Tuning an antibody Fv against a transglycosylase SLT domain

The target is a transglycosylase SLT domain-containing protein from Rhodospirillales, or possibly one domain of it: MMILYLKCMLAVAAATSLPPRVLPVIQAIEGGRVGMARADANGTEDLGVMQVNSLWLPALAARAMLTEGETRQRLINDPCFNIAAAALILRTYLAETHGALLPAIGDYHSHTPALNAAYLAQAEQTAARLFNTPDR

The starting binder is an antibody Fv: VH: EVQLVQSGAEVKKPGESLKISCKGSGYKSKDYAFGWVRQMPGKGLEWMGIINLLNSRARYSPSFQGQVTISADKSISTAYLQWSSLKASDTAMYYCARHNLKFHISWIFDYWGQGTLVTVSS VL: QSVLTQPPSVSGAPGQRVTISCTGSSSNIVRGGGVHWYQQLPGTAPKLLIVGNNYRPSGVPDRFSGSKSGTSASLAITGLQSEDEADYYCQSYDDSLSGGVFGGGTKLTVL

Predicted structure:
């Protein structure tokens, strides 16, 4: 199993004090890719390799010193910019969970407890697949 | 190699204007911001502001908003810090520093200029 | 009064371990996306030492390390050497100020 953009994910995880496995697992679950913009039912979009939600555009644009439109384009087309944005979002959720990593990972997808549990189960299974490689 | 080269030391009188510069070289991407940092004699580092070189958008620390102007000329990879009317309290070392907008969301200064000493006295 | 608080000075003998603290708030150390450390040798410009609490750029010895817990960050220096004598600054993004903030700086003296 290949981990996409591994050098960028490791650099971003180091810079944001995230465990090195978190960003690859989220990317594998979300299934985003360069050029992707996926509409949500609530009028928002999920953008790029980490499927960053467009609700974050105002905050991300402020950090990146860009307009929201420029930020949207960067999230869609620049995988390392997108991965850094996902890390910021996770750090924001870590603040809300008082450092509890697994709940923060769940919050990336959903705050609903049943959906968070399903996302966390998928995250644990994906981590096992990516990092606990079978013989061969 | 990445270098940030700042303009030379300045000796000025109160009320005079001044514009100092910071030129980046040794890298190809223009996806950088340049920050300005003040260090008063015997004191610590103070974050003043930052400018995106591509679009000339600037952000200022509240303490420096309205006190200085940060500008850029992307065609020569140069950022500027300027005062319209210097005060004696502006006497300090001024550093520029680079931040990669592509990979860093926490405004990390990865390379620094050598500093520009500004002395304001009558 | 800096937004991030550091001790004004620390000291240690060659070979010893020292730590330098950096205390802030939820708007910077927690939500700021990482705490960074800079070394300023006497008479020189600062240089980047630690990124995101614990990442060392190329050329920084592994005896420098960082950590973060709650609203505090810490720089540790083991195997202290005379060339480590410098001023050390922590830095973070501050969400409420929408900008960068530095600690007040710590002077390390090697005895």
């Amino acid at each position: 199993m290949m981990i996409l953009y591994l050098k960028c994910m490791l650099a971003v995880a180091a810079a944001t004090s995230l465990p090195p496995r978190v960003l690859p697992v989220i990317q594998a679950i979300e299934g985003g890719r360069v050029g992707m913009a996926r509409a949500d039912a609530n009028g928002t979009e999920d953008l790029g390799v980490m499927q960053v939600n467009s609700l974050w555009l105002p905050a991300l644009a402020a950090r990146a010193m860009l307009t929201e439109g420029e930020t949207r384009q960067r999230l869609i087309n620049d995988p390392c910019f997108n991965i850094a944005a996902a890390a910021l979002i996770l750090r924001t959720y870590l603040a809300e969970t008082h450092g509890a990593l697994l709940p923060a990972i769940g919050d990336y997808h959903s705050h609903t407890p049943a959906l968070n549990a399903a996302y966390l189960a998928q995250a644990e299974q994906t981590a096992a697949r990516l990092f606990n490689t079978p013989d061969r | 190699e990445v270098q940030l080269v700042q303009s030379g030391a300045e000796v000025k009188k109160p009320g005079e204007s001044l514009k100092i510069s910071c030129k980046g070289s040794g890298y190809k991407s223009k996806d950088y911001a340049f920050g300005w940092v003040r260090q008063m004699p015997g004191k610590g580092l103070e974050w003043m502001g930052i400018i995106n070189l591509l679009n000339s958008r600037a952000r200022y620390s509240p303490s420096f908003q309205g006190q200085v102007t940060i500008s850029a000329d992307k065609s020569i990879s140069t950022a500027y810090l300027q005062w319209s009317s210097l005060k004696a309290s502006d006497t300090a070392m001024y550093y520029c520093a680079r931040h990669n907008l592509k990979f860093h969301i926490s405004w990390i200064f990865d390379y620094w200029g050598q500093g520009t000493l500004v002395t304001v006295s009558s | 009064q800096s937004v991030l608080t550091q001790p004004p000075s620390v000291s240690g003998a060659p070979g010893q371990r020292v730590t330098i603290s950096c205390t802030g708030s939820s708007s910077n150390i927690v939500r700021g996306g990482g705490v960074h450390w800079y070394q300023q040798l006497p008479g020189t410009a600062p240089k980047l030492l630690i990124v995101g609490n614990n990442y060392r750029p190329s050329g920084v010895p592994d005896r420098f390390s960082g950590s973060k817990s709650g609203t505090s960050a810490s720089l540790a220096i083991t195997g202290l050497q005379s060339e480590d004598e410098a001023d050390y600054y922590c830095q973070s993004y501050d969400d409420s100020l929408s900008g960068g903030v530095f600690g007040g700086g710590t002077k390390l003296t090697v005895l």

The site is mostly helical. It brings together target residues A14 to S17, the stretch from A62 to R74 with its loop around M65, and the helical surface from C80 to A95. Binder residues carry H: for the heavy chain or L: for the light chain, and target residues have no prefix. Numbering runs sequentially along each chain rather than by an antibody scheme.

All structures and effects on binding here are computed, not measured. Each mutant is made from the baseline, the best design so far, and compared with it.

Q: What does L:G33→N do in CDR-L1?

A: It is predicted to boost binding. Glycine only grazes A15, T16 and R91, whereas asparagine hydrogen-bonds to R63, whose guanidinium group is a natural donor for an amide oxygen. Elsewhere, H:R59 settles against A62 and H:L101 against A64, while L:V30 and L:R31 leave A95 and the L:R31 backbone loses its bond to R63. The gain may reflect both the new bond and this resettling. The mutant becomes the baseline.

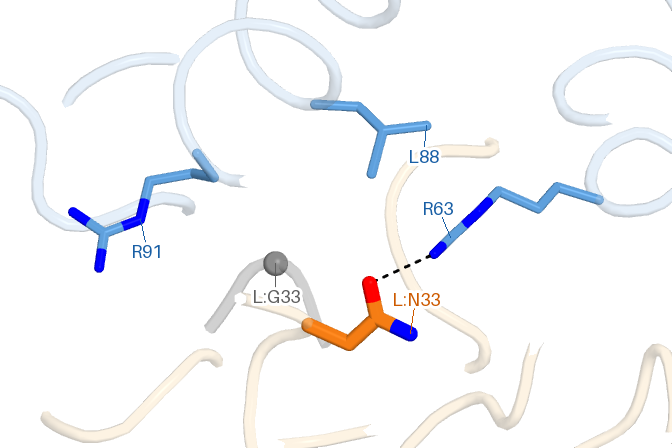
L:G33→N is shown with the old residue in gray, the new side chain in orange, and target residues R63, L88 and R91 in blue. In every panel, a dashed line is a polar contact in that particular model; a bond that most other predictions lack is treated as absent in the text.

Q: How does H:K102→T fare in CDR-H3?

A: The modelled interface improves. The lysine pairs with D78 in the starting design, but in the current baseline it merely brushes R74 and F81. Threonine rests against C80. A short, branched side chain probably fits this helical surface more snugly than a long, flexible one. The mutation is carried forward.

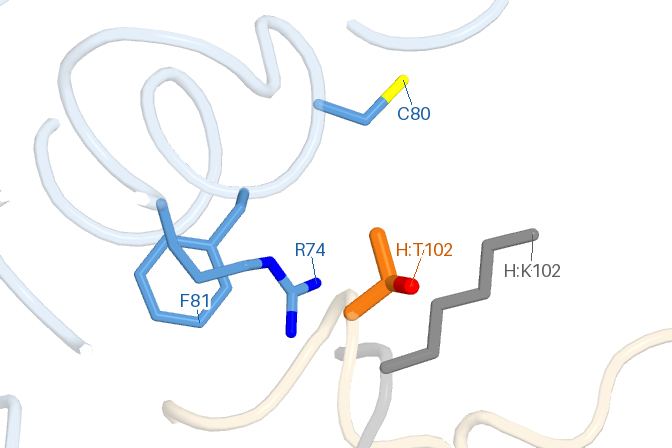
H:K102→T appears beside target residues R74, C80 and F81.

Q: What happens with L:N33→Y, which puts a ring into CDR-L1?

A: The predicted effect is negative. Tyrosine gives up the hydrogen bond to R63, lies against R63, L88 and R91, and bonds to T92. Meanwhile, L:N54 loses its hydrogen bond to S17. The added packing apparently does not repay the lost polar contacts, so L:N33 stays.

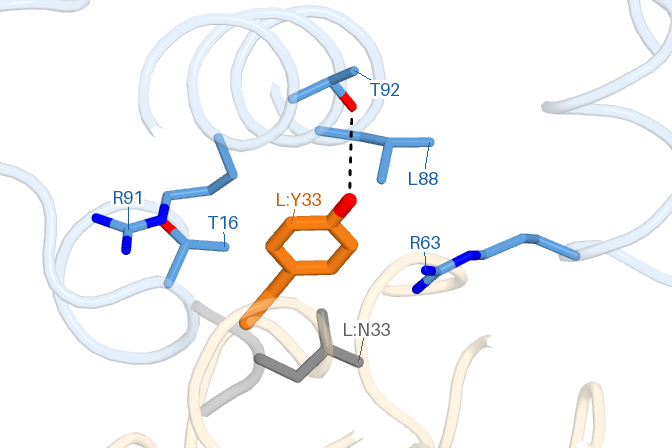
L:N33→Y is shown near target residues R63, L88, R91 and T92, with the old binder laid onto the new pose.

Q: What follows from L:Y93→R in CDR-L3?

A: It is predicted to be very harmful. Both side chains lie against R63, but arginine brings its own positive charge to that cationic residue. The H:R57 salt bridge to E70, the H:W107 bond to the R63 backbone and the L:V51 contact with A15 all disappear, although L:G34 gains a backbone bond with A15. Repulsion plausibly unsettles the wider interface. The baseline keeps tyrosine.

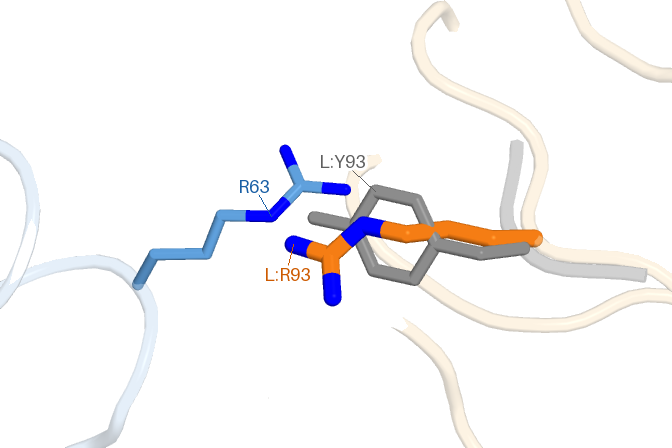
L:Y93→R is drawn with target residue R63, the old binder overlaid on the new pose.

Q: How does the interface respond to H:L101→Y in CDR-H3?

A: The modelled interface deteriorates sharply. Leucine sits against A64, while tyrosine instead meets R74 and hydrogen-bonds to D78. H:I105 picks up A85, but the bond from L:N54 to S17 goes. A compact aliphatic group may suit the space by the small alanine better than a long, polar-tipped ring. Leucine is retained.

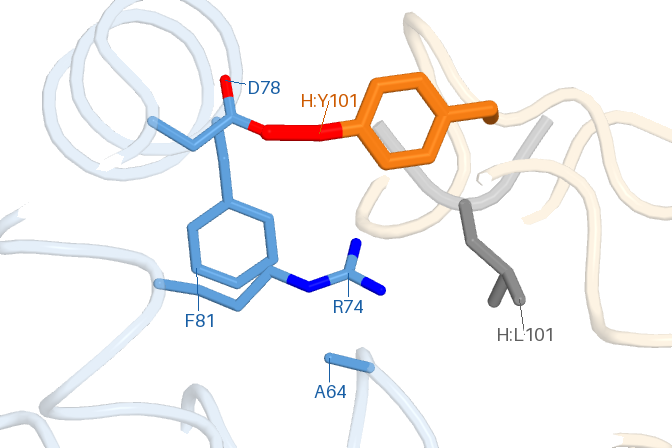
H:L101→Y is shown among target residues A64, R74, D78 and F81.

Q: What does L:N33→D, from amide to acid, do in CDR-L1?

A: It is strongly disfavored by the calculation. The hydrogen bond to R63 becomes a salt bridge, which looks attractive, so the contacts do not explain the result. One possibility is that stripping water from the carboxylate costs more than the pairing returns. The baseline is unchanged.

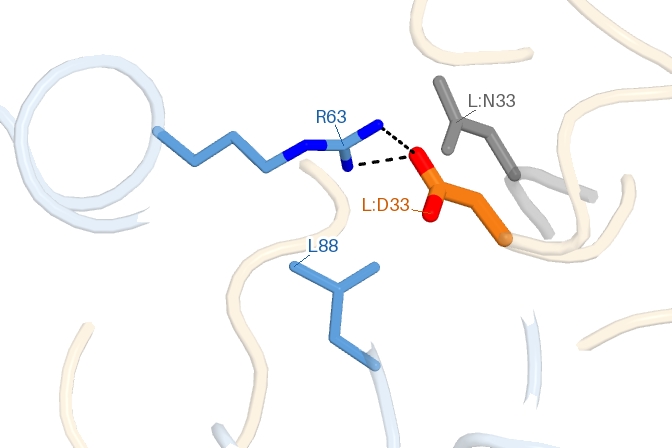
L:N33→D appears with target residues R63 and L88.

Q: And L:N33→Q, which lengthens the amide side chain by a methylene?

A: It is predicted to diminish binding greatly. Glutamine hydrogen-bonds to R63 as asparagine does, but L:N54 no longer bonds to S17. Making room for the extra length may displace the neighboring loop. Taken together, the variants suggest that this position prefers a short, neutral hydrogen-bonding group, and asparagine remains.

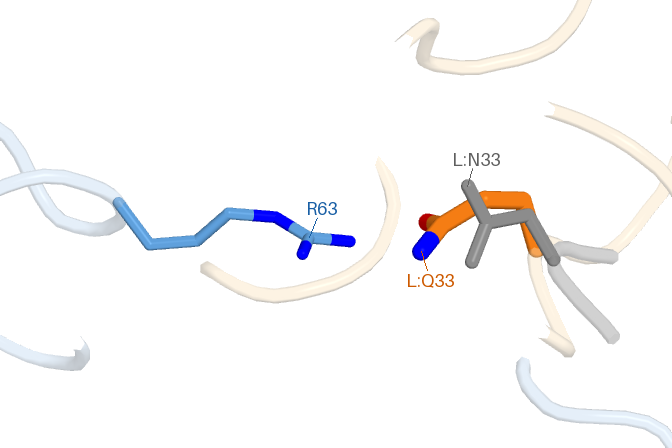
L:N33→Q is shown with target residue R63, the old binder superimposed on the new pose.

Q: What is the effect of L:Y55→M in CDR-L2?

A: It is predicted to be harmless, with no clear benefit. Methionine covers A14 as tyrosine does. An alanine methyl group offers simple nonpolar contact, which either side chain seems able to supply. The baseline keeps tyrosine.

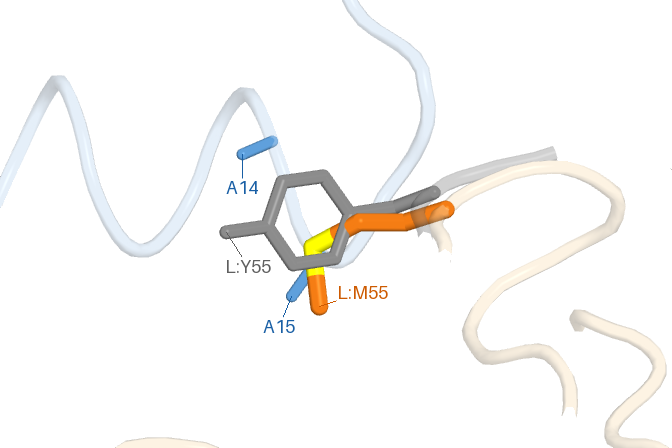
L:Y55→M is drawn beside target residues A14 and A15.

Q: How does H:W107→D fare in CDR-H3?

A: The predicted effect is strongly negative. Tryptophan hydrogen-bonds to the R63 backbone, while aspartate finds no lasting partner on the target. L:N33 also loses its bond to R63, L:D95 its salt bridge to R63, and L:N54 its bond to S17, though L:R31 regains A95. Aspartate lacks both the indole's donor and its bulk, which probably help organize the loops around R63. The mutant is set aside.

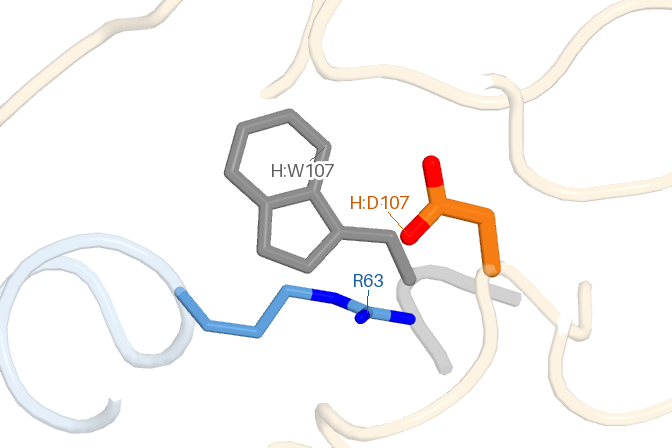
H:W107→D is shown with target residue R63.

Q: What happens with L:G34→L in CDR-L1?

A: It is predicted to be helpful. Glycine makes no consistent contact, whereas leucine reaches T16 and R91. Nearby, L:N53 comes to rest on S17 as the L:G52 backbone loses its bond to that serine. Leucine likely fills unused space, since even threonine and arginine have nonpolar carbons to lean on. L:L34 joins L:N33 and H:T102 in the baseline.

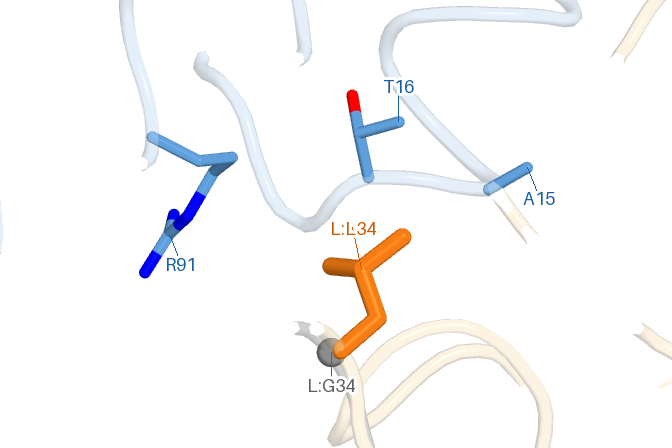
L:G34→L appears among target residues A15, T16 and R91.

Q: What does H:H104→G, which removes a CDR-H3 side chain, do?

A: The predicted effect is about neutral. Histidine nestles against A64, F81 and A85 and bonds to the F81 backbone. Glycine only skims R63, and H:I105 also loses touch with A87. The contacts do not explain why so much can go at so little cost, a reminder that a well-connected residue need not be essential. Histidine stays in the baseline.

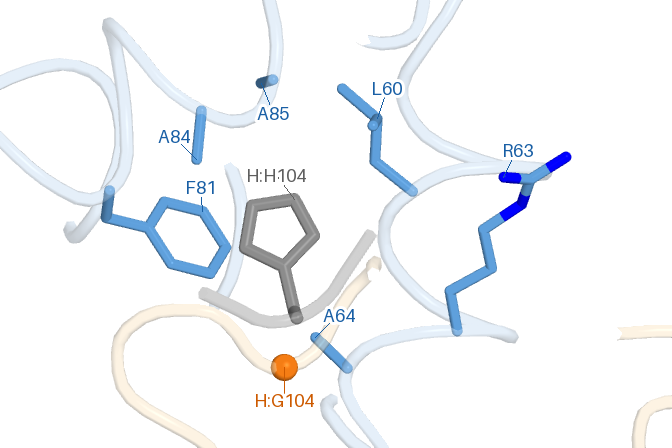
H:H104→G is shown with target residues including R63, A64, F81 and A85.

Q: How does the calculation treat L:N53→Q in CDR-L2?

A: It is neither favored nor disfavored. Glutamine keeps asparagine's packing against S17, adds a backbone hydrogen bond to it, and bonds to R91. However, the H:I105 backbone loses its bond to R63. The gains and the loss may roughly cancel, and the mutation is not adopted.

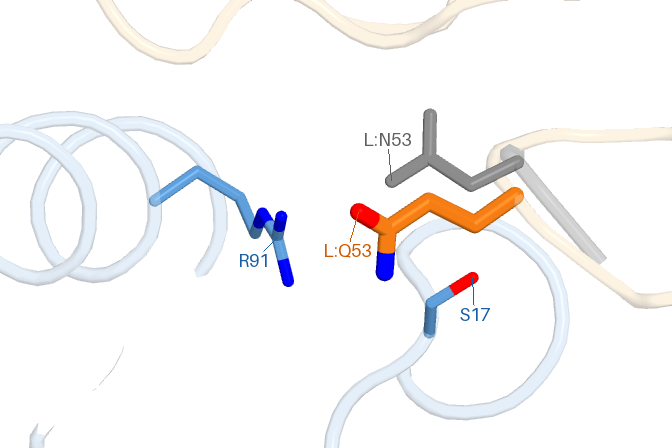
L:N53→Q is drawn with target residues S17 and R91.

Q: What about H:H104→L in CDR-H3?

A: It is predicted to be harmful. Leucine keeps A64 and F81 and adds R63, but gives up A85 and the bond to the F81 backbone. H:L101 gains contact with A64 and M65, while L:N53 leaves S17. Because glycine also lacks the F81 bond and is tolerated, an awkward fit of the branched side chain is the likelier cause. The baseline stands.

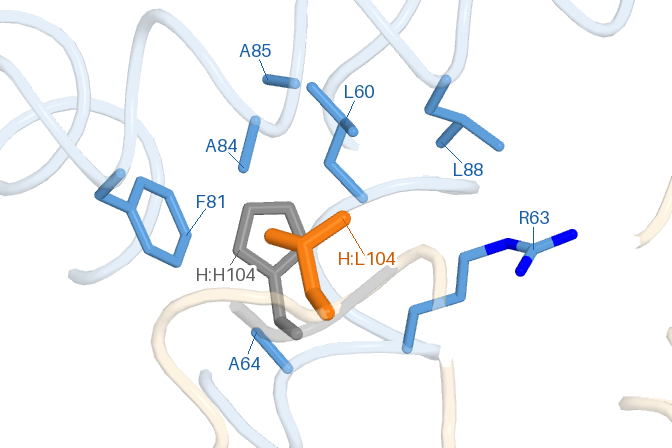
H:H104→L appears among target residues including R63, A64, F81 and A85.

Q: What follows from H:R57→K, which preserves the charge in CDR-H2?

A: The modelled interface deteriorates. Arginine forms a salt bridge with E70, but lysine makes only glancing contact with M65. The H:I105 backbone bond to R63 and the L:N53 contact with S17 vanish too. Arginine's reach and broad hydrogen-bonding head seem to matter beyond its charge, and it is retained.

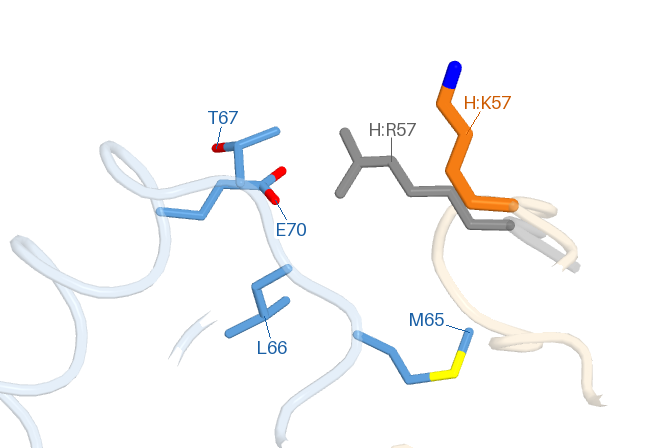
H:R57→K is shown beside target residues M65, L66, T67 and E70.

Q: How does L:R31→I fare in CDR-L1?

A: It is predicted to diminish binding. Locally the swap looks appealing, since a positive charge near R63 is removed and the isoleucine backbone bonds to that residue. L:K68 also ceases to sit near the like-charged R91. Yet H:I105 loses A87 and L:N53 loses S17. That lost packing may outweigh the electrostatic relief, though the contacts give no firm explanation. Arginine stays.

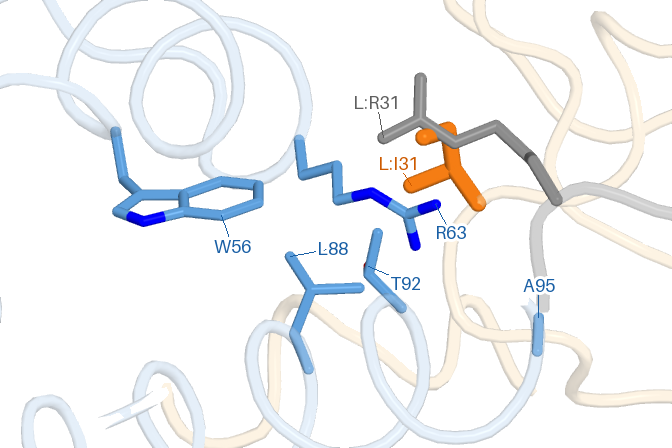
L:R31→I is drawn with target residues W56, R63, L88, T92 and A95.

The best design overall combines L:G33→N, H:K102→T and L:G34→L. The calculation favors it far above the start and models its interface with confidence. Its sequence is: VH: EVQLVQSGAEVKKPGESLKISCKGSGYKSKDYAFGWVRQMPGKGLEWMGIINLLNSRARYSPSFQGQVTISADKSISTAYLQWSSLKASDTAMYYCARHNLTFHISWIFDYWGQGTLVTVSS VL: QSVLTQPPSVSGAPGQRVTISCTGSSSNIVRGNLVHWYQQLPGTAPKLLIVGNNYRPSGVPDRFSGSKSGTSASLAITGLQSEDEADYYCQSYDDSLSGGVFGGGTKLTVL

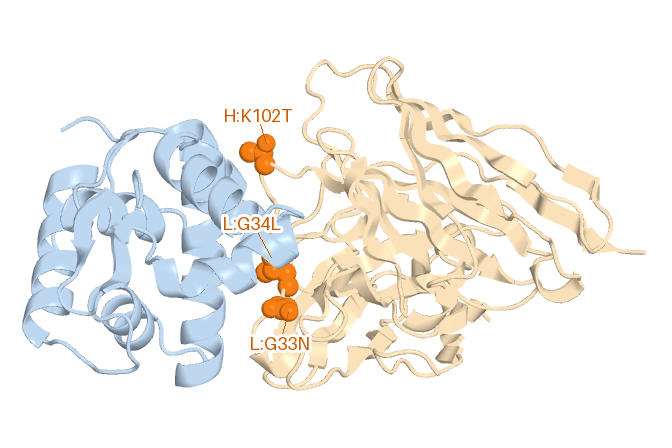
The whole final complex is shown with the target in pale blue, the binder in pale orange, and the side chains that differ from the start as orange spheres.

Against this target, the predictions favor a closely fitted surround for R63: a short neutral amide at L:N33, an uncharged ring at L:Y93, and tryptophan at H:W107 bonding to the backbone. They also favor arginine at H:R57 to reach E70, leucine at H:L101, a compact threonine at H:T102 against C80, and leucine at L:L34 against T16 and R91. In the model, L:D95 pairs with R63 and H:I105 packs among T16, A84, A87 and L88, although no mutant tests either.

The calculation tolerates L:Y55→M, L:N53→Q and H:H104→G, but disfavors leucine in place of H:H104 and isoleucine in place of L:R31. The largest predicted penalties come from a positive charge replacing L:Y93, an acid or longer amide replacing L:N33, an acid replacing H:W107, and tyrosine replacing H:L101. Overall, the predictions favor side chains of fitting length and shape over simply adding contacts or opposite charges.